Side-chain replacements in a minibinder against XerC

The target was the bacterial tyrosine recombinase XerC.

Target sequence: MSDLAPHVSAWLRERLPRELGASENTCETYTHALRLWFEYAAKHHKVRPSQLTLEQLDVSTVTGFCEYLETIRGNTARTRNTRLATIRSFMRFVEYRVPAALDQVRQIRAIPNKCWATIILAGRRQLS

Starting binder sequence: MSEEEFLRRLFNSPDFQEGLRELREFLREAGGSLSPEEVRQRIIRYVRFYARLYRLMKGDDEEDQ

Computed backbone of the complex, before any changes:
Amino acid sequence: MSDLAPHVSAWLRERLPRELGASENTCETYTHALRLWFEYAAKHHKVRPSQLTLEQLDVSTVTGFCEYLETIRGNTARTRNTRLATIRSFMRFVEYRVPAALDQVRQIRAIPNKCWATIILAGRRQLS
Amino acid sequence: MSEEEFLRRLFNSPDFQEGLRELREFLREAGGSLSPEEVRQRIIRYVRFYARLYRLMKGDDEEDQ
């Protein structure tokens, strides 16, 4: 596995033009979510964002980011799920570039959306 | 790094220029349905979003203003 920065550069070169060429709606949300994620991961691993590696963007770091979004930044489950979807999409792009990351990417894609747990909790809270 | 130097480095970046060429090609292929103003807005957004992440991934530059 390798440094993160070249893969972000490739994403900016290859995927961002397609998104802006096809639709304008999601790019601001997408780039904001990636920035938040990389900043969180860098702080969590005690490095600068430019020093992040793909190995550091593992499933435990993504799970921690999702918890951070809800507990510290006050995100709703829907916003948290949207930002997780951005992470999945970026990691799928990484998988095309780095076959060795396949298991890492699959683990991240398997993280469940919060709505399953939120529906259960909301049902209980509403009945009690 | 100064804002002027940052922008100069960005616009001279081969990765940025390749992405810009890709965007222009896609906009031509999407058909002539977009007005020149719509094309211009898509390009401005590309520069803005690219710069946001590029600055983050280049590191040490936020201290210099």

Every statement about binding was inferred from predicted structures, and nothing was measured.

Leu53Lys and Leu56Trp were made in the starting binder, which served as the initial template, and the variant was expected to be a far weaker binder. Both leucines lay on the binder's third helix, Leu53 against target Val8, Leu12 and Leu34, and Leu56 against target Phe38 and Pro49. The variant could not be placed reliably. A charge among hydrophobic residues or an oversized ring could each have been responsible.

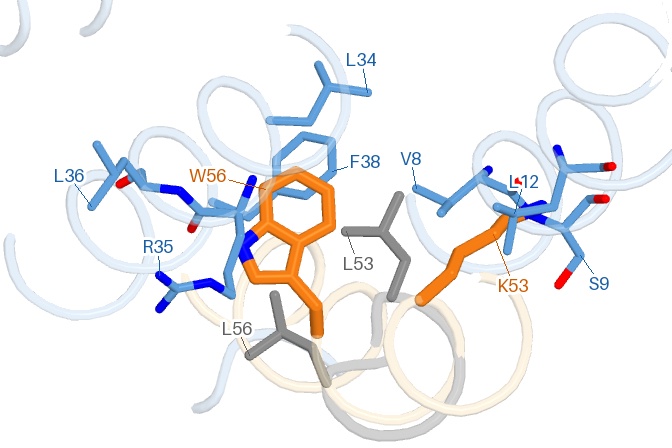
Leu53Lys and Leu56Trp are overlaid on the template's pose near target Val8, Leu12, Leu34 and Phe38, with old side chains gray, new ones orange and target residues blue. Here and below, any dashes link polar atoms that lie close in one sampled model; the description keeps to bonds found in a majority of the models.

Gly19Gln with Arg52Phe gave a weaker expected binder, again with an uncertain placement. Gly19, on the binder's second helix, had grazed target Arg13 and Pro17, where a side chain might find little room. Arg52 had formed a salt bridge with target Glu28, which phenylalanine could not replace.

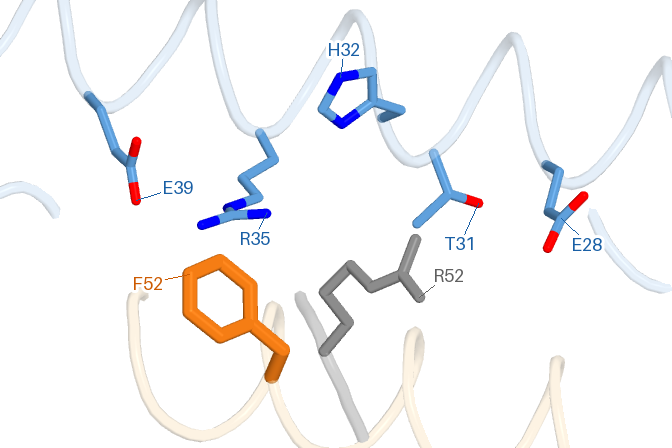
Arg52Phe is shown with target Glu28, Thr31 and Arg35.

With Arg45Lys and Phe49Leu, both on the third helix, the design was expected to be a far stronger binder, and it became the template. Lysine kept the salt bridge to target Glu24. Leucine still lay against target Leu16, Cys27, Glu28 and Thr31, but no longer reached Leu20. Binder Arg48 gained a salt bridge to target Glu28. The smaller side chains may have let the helix settle better, although their contributions were not separated.

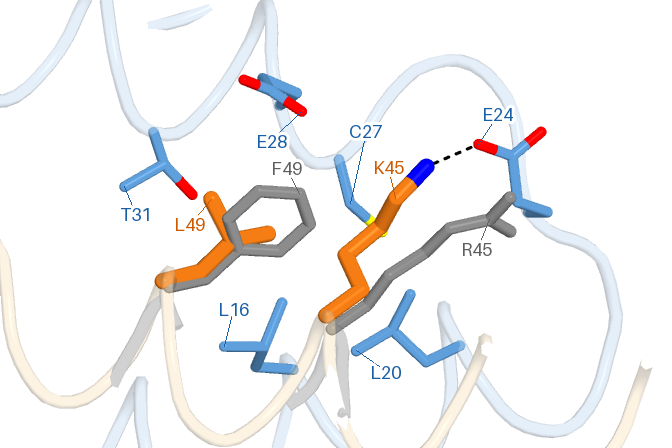
Arg45Lys and Phe49Leu are shown with target Leu16, Leu20, Glu24 and Glu28.

A variant carrying Asp15Glu and Leu49Tyr was expected to be a weaker binder. Asp15 had paired with target Arg13, and the longer glutamate lost that salt bridge despite its identical charge. Tyrosine extended to target Leu20, while binder Arg48 lost its bridge to target Glu28. Either lost ion pair might have mattered.

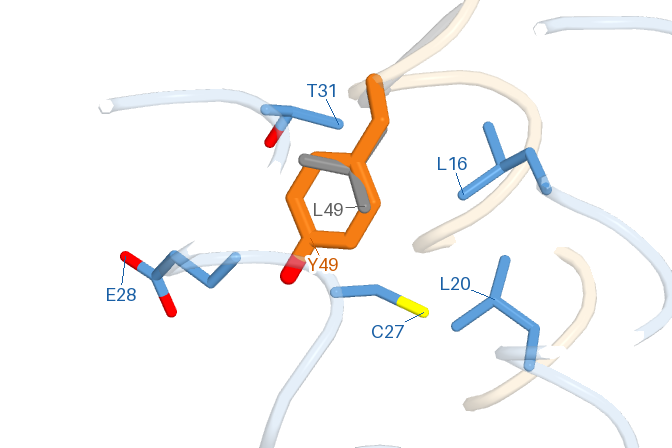
Leu49Tyr is shown with target Leu16, Leu20, Cys27 and Thr31.

Tyr46Met and Leu49His produced a far weaker expected binder with no dependable docking arrangement. Tyr46 had covered target Leu16, Pro17 and Leu20 and hydrogen-bonded to the backbone of Leu12. Exchanging its ring for a flexible chain, and a nearby leucine for polar histidine, plausibly undermined the hydrophobic center of the interface.

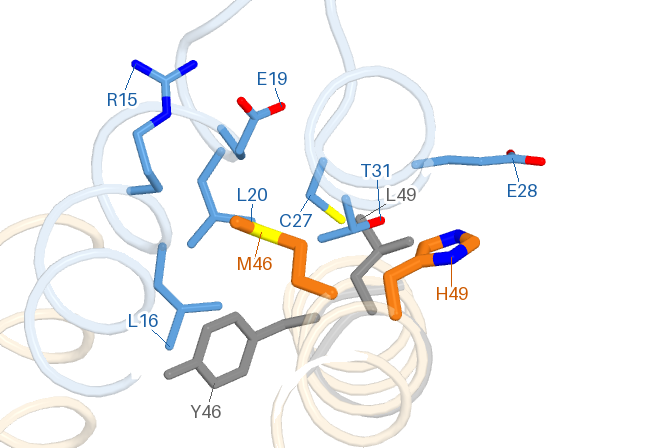
Tyr46Met and Leu49His are shown with target Leu16, Leu20, Cys27 and Thr31.

After Arg48Lys and Glu62Ala, the expected binding was about the same, and the template was retained. Lysine preserved the salt bridge to target Glu28, which binder Lys45 also joined, suggesting that either basic residue served at position 48. Position 62, in the binder's tail, made no lasting contact in either form.

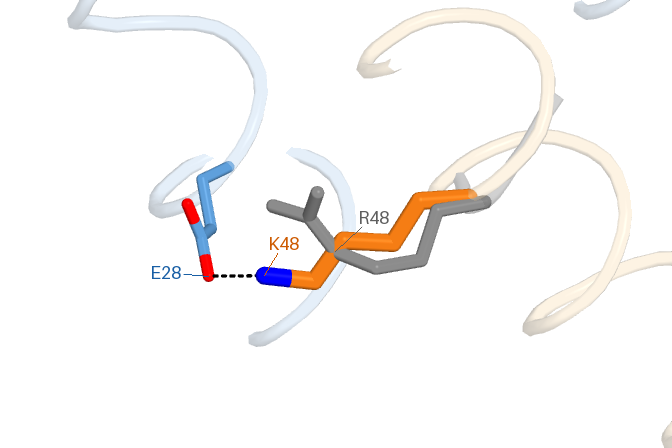
Arg48Lys is shown with target Glu28.

The pair Arg42Gln and Tyr50Ser was expected to make a far weaker binder. Arg42 had hydrogen-bonded to the backbone of target Leu20 and Gly21, at a helix end where exposed carbonyls suit a positive donor. Glutamine lost these bonds, and serine scarcely reached target Leu12, on which Tyr50 had rested. Both replacements thus gave up interactions.

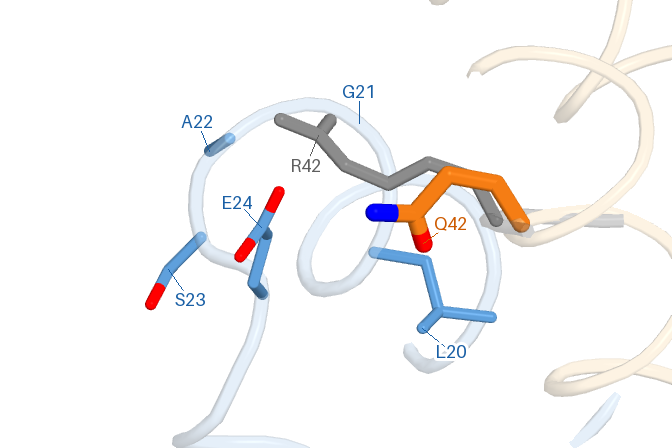
Arg42Gln is shown with target Leu20, Gly21, Ser23 and Glu24.

Glu22Asn together with Tyr46Phe yielded a stronger expected binder and was adopted as the template. Asparagine, on the second helix, stayed against target Pro17 and added a hydrogen bond to the backbone of Arg13, which its amide could donate and a carboxylate could not. Phenylalanine gave up the hydrogen bond to target Leu12 but still covered Leu16, Pro17 and Leu20. The gain came even though binder Lys45 lost its bridge to target Glu24 and binder Arg42 its bond to target Gly21, and it could not be assigned to one replacement.

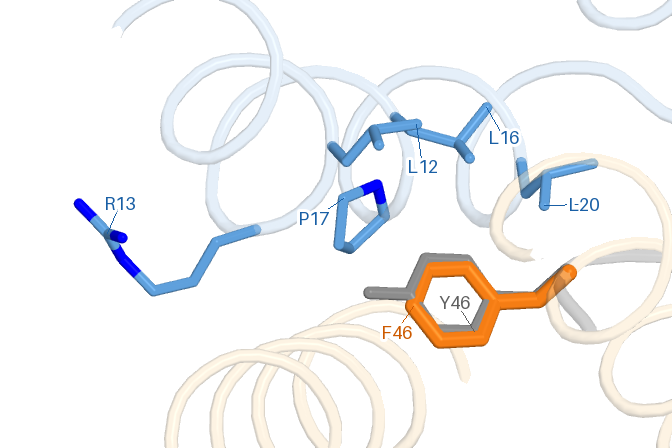
Tyr46Phe is shown with target Leu12, Leu16, Pro17 and Leu20.

Phe26Ile and Ser33Arg left the design neither a stronger nor a weaker expected binder. Isoleucine met target Pro17 and Arg18 as the ring had, and also touched Gly21, so aromaticity seemed unnecessary there. Position 33, in a binder loop, stayed clear of the target.

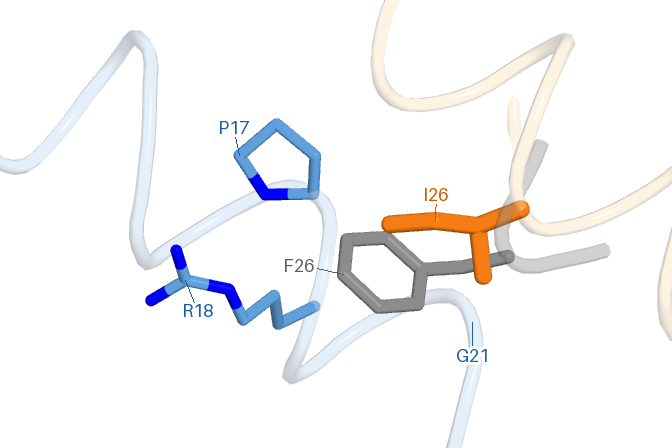
Phe26Ile is shown with target Pro17, Arg18 and Gly21.

The variant with Glu29Arg and Arg52Ile was expected to bind about as well as the template. Position 29 had no steady partner. Arg52, by now without its bridge to target Glu28, had lain beside the like-charged target Arg35. Isoleucine removed that repulsion and contacted target Thr31 and Arg35, yet brought no evident benefit.

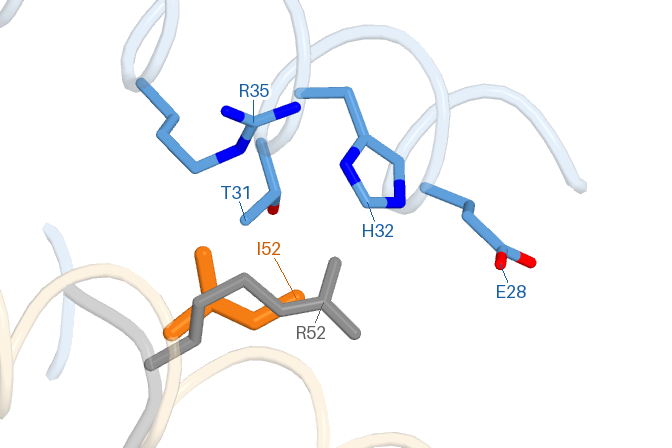
Arg52Ile is shown with target Glu28, Thr31 and Arg35.

Combining Gln41Arg with Arg52Ile also made little difference to expected binding. Isoleucine behaved as before, and Arg41 formed a salt bridge with target Glu24 where glutamine had made no stable contact. An exposed ion pair competes with water, which might explain why it added so little.

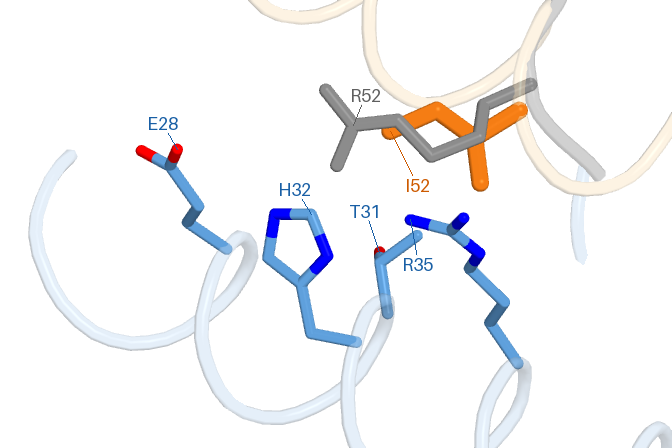
Arg52Ile is shown with target Thr31, His32 and Arg35.

When Phe26Ile was paired with Tyr50Asn, a weaker binder was expected. Isoleucine kept its contacts with target Pro17 and Arg18 and had been tolerated earlier, so asparagine was the likelier cause. It still touched target Leu12, but a small polar amide was probably a poor cover for a leucine.

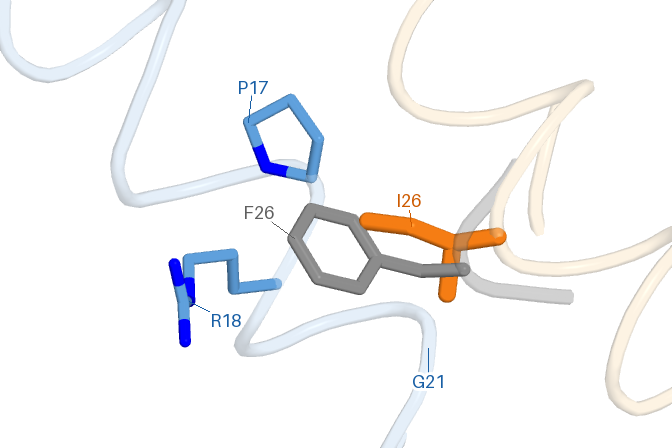
Phe26Ile is shown with target Pro17, Arg18 and Gly21.

Ala30Met with Arg52Ile gave an essentially unchanged expectation. Alanine had only brushed target Gly21, whereas methionine reached Ala22, and isoleucine again met target Thr31 and Arg35. Extra contact at the rim of the interface apparently counted for little.

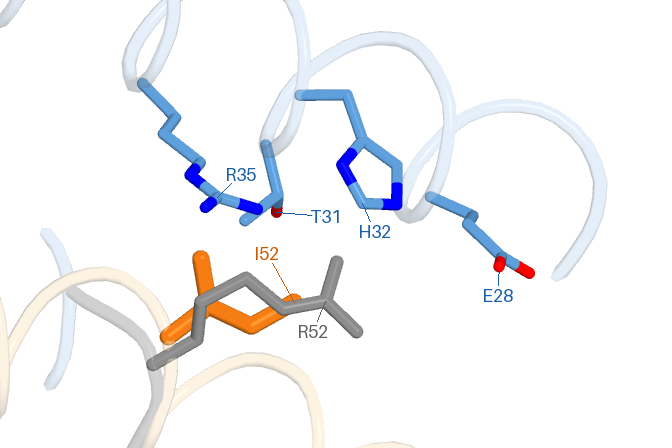
Arg52Ile is shown with target Glu28, Thr31 and Arg35.

Gly19Tyr and Leu56Phe led to a far weaker expected binder whose position on the target was unresolved. One ring replaced the glycine facing target Arg13 and Pro17, and the other replaced the leucine set among target Arg35, Phe38, Glu39 and Pro49. Crowding at either site would fit the earlier losses involving these positions.

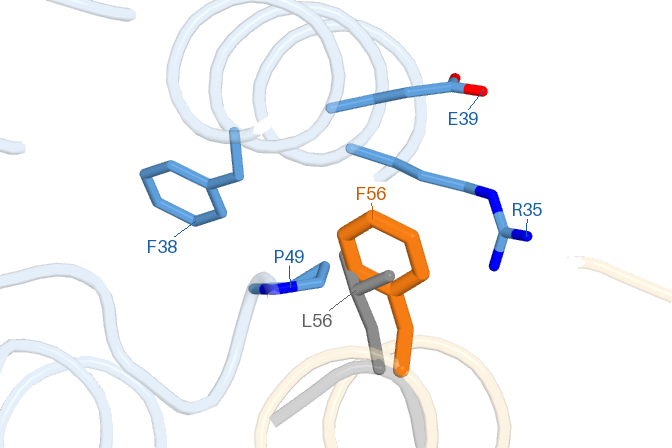
Leu56Phe is shown with target Arg35, Phe38, Glu39 and Pro49.

A design bearing Phe26Ile and Ile44Arg was expected to be a comparable binder. Isoleucine at position 26 again lay along target Pro17, Arg18 and Gly21. Position 44, on the third helix, did not engage the target with either side chain.

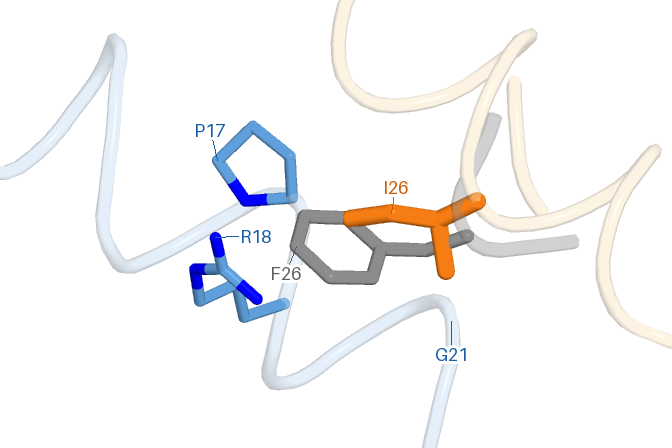
Phe26Ile is shown with target Pro17, Arg18 and Gly21.

Asn22Ser and Phe46Met were expected to give a far weaker binder. Serine remained against target Pro17 but lost the hydrogen bond to the Arg13 backbone. Methionine kept target Pro17 and Leu20 but lost Leu16. Both variants with Met46 had fared badly, hinting that the site preferred a ring, though each carried another replacement.

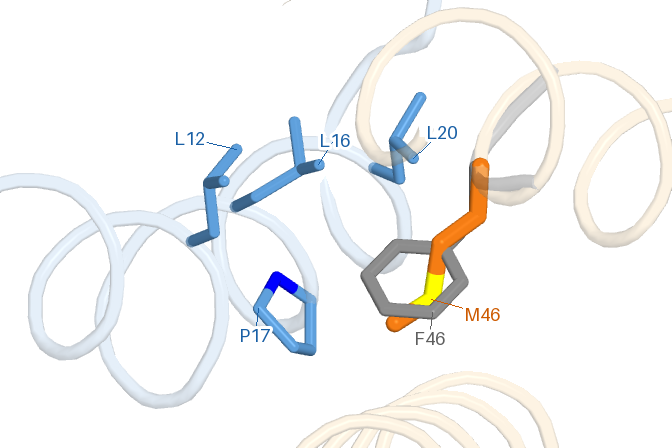
Phe46Met is shown with target Leu16, Pro17 and Leu20.

From Leu27Phe and Phe46Trp came a far weaker expected binder. Position 27 hardly met the target before or after. Tryptophan retained the contacts of phenylalanine and added a hydrogen bond to the backbone of target Leu12, while binder Leu23 lost touch with target Leu20. These contacts did not explain so large a decline, although the added bulk may have disturbed the binder's helices.

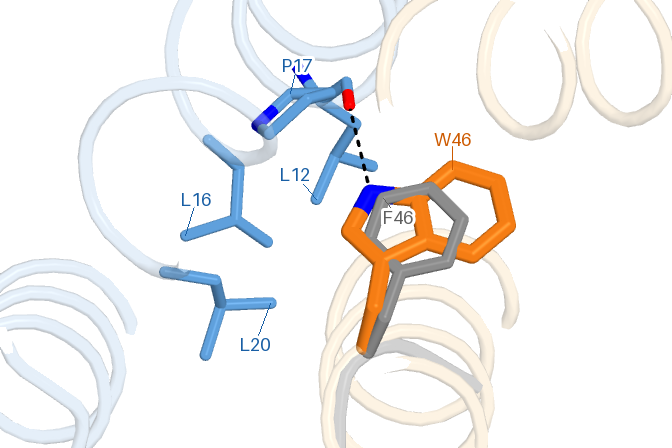
Phe46Trp is shown with target Leu12, Leu16, Pro17 and Leu20.

With Leu49Phe and Tyr50Phe, the expected binding held level. Phe49 regained target Leu20, and Phe50 rested on target Leu12 as tyrosine had, so the hydroxyl appeared dispensable. Since the return to Phe49 carried no evident cost here, the earlier large gain could not simply be credited to Leu49.

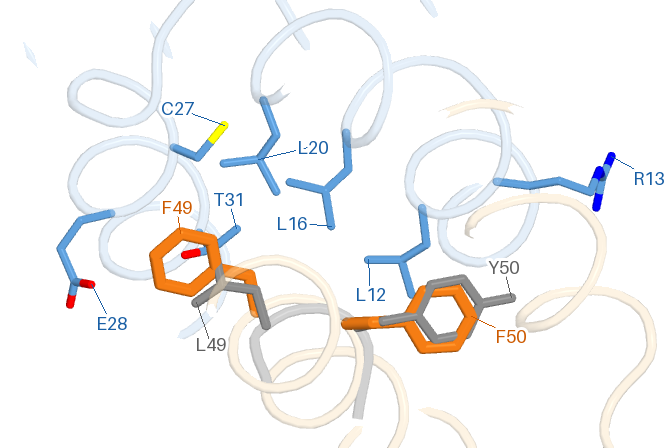
Leu49Phe and Tyr50Phe are shown with target Leu12, Leu16, Leu20 and Thr31.

Asp15Glu combined with Gly19Phe was expected to be a far weaker binder. Glutamate again lost the salt bridge to target Arg13. Phenylalanine pressed against target Leu16 and Pro17, but binder Arg42 and Lys45 lost their hydrogen bonds to the target backbone at Leu20 and Glu24, respectively. The ring may have wedged the binder out of position.

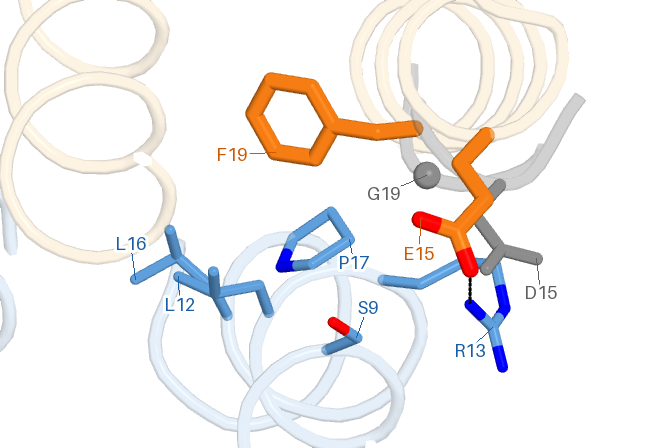
Asp15Glu and Gly19Phe are shown with target Arg13, Leu16 and Pro17.

The best design overall carried Glu22Asn, Arg45Lys, Tyr46Phe and Phe49Leu. It had a confidently modelled interface and was expected to be a far stronger binder than the starting sequence.

Final binder sequence: MSEEEFLRRLFNSPDFQEGLRNLREFLREAGGSLSPEEVRQRIIKFVRLYARLYRLMKGDDEEDQ

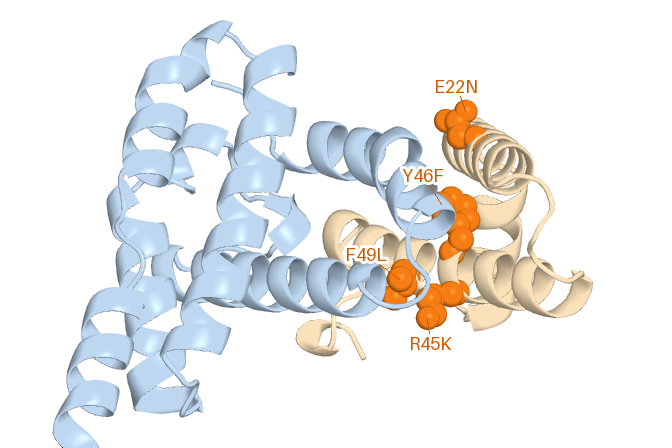
The whole final complex is shown with the target pale blue, the binder pale orange and side chains that differ from the start as orange spheres.

Although replacements were always made in pairs, the predictions consistently favored a hydrophobic third helix with closely matched side-chain sizes. They favored phenylalanine at binder position 46 over target Leu16, Pro17 and Leu20, leucine or phenylalanine at 49, and an aromatic ring at 50 against target Leu12. Leu53, Leu56 and the unvaried Met57 continued this surface toward target Phe38, with Leu23 contributing from the second helix.

Around that core, the predictions favored binder Asp15 and Asn22 for target Arg13, glycine at 19, Arg42 and Lys45 for the target backbone at Leu20 and Glu24, and a positive residue at 48 for target Glu28. Positions 26 and 52 accepted isoleucine, and added contacts at the rim brought little. The features to avoid, as judged from the weaker predicted binders, were larger residues at 19, glutamate at 15, glutamine at 42, methionine or tryptophan at 46, polar replacements at 49, 50 or 53, and aromatic rings at 56.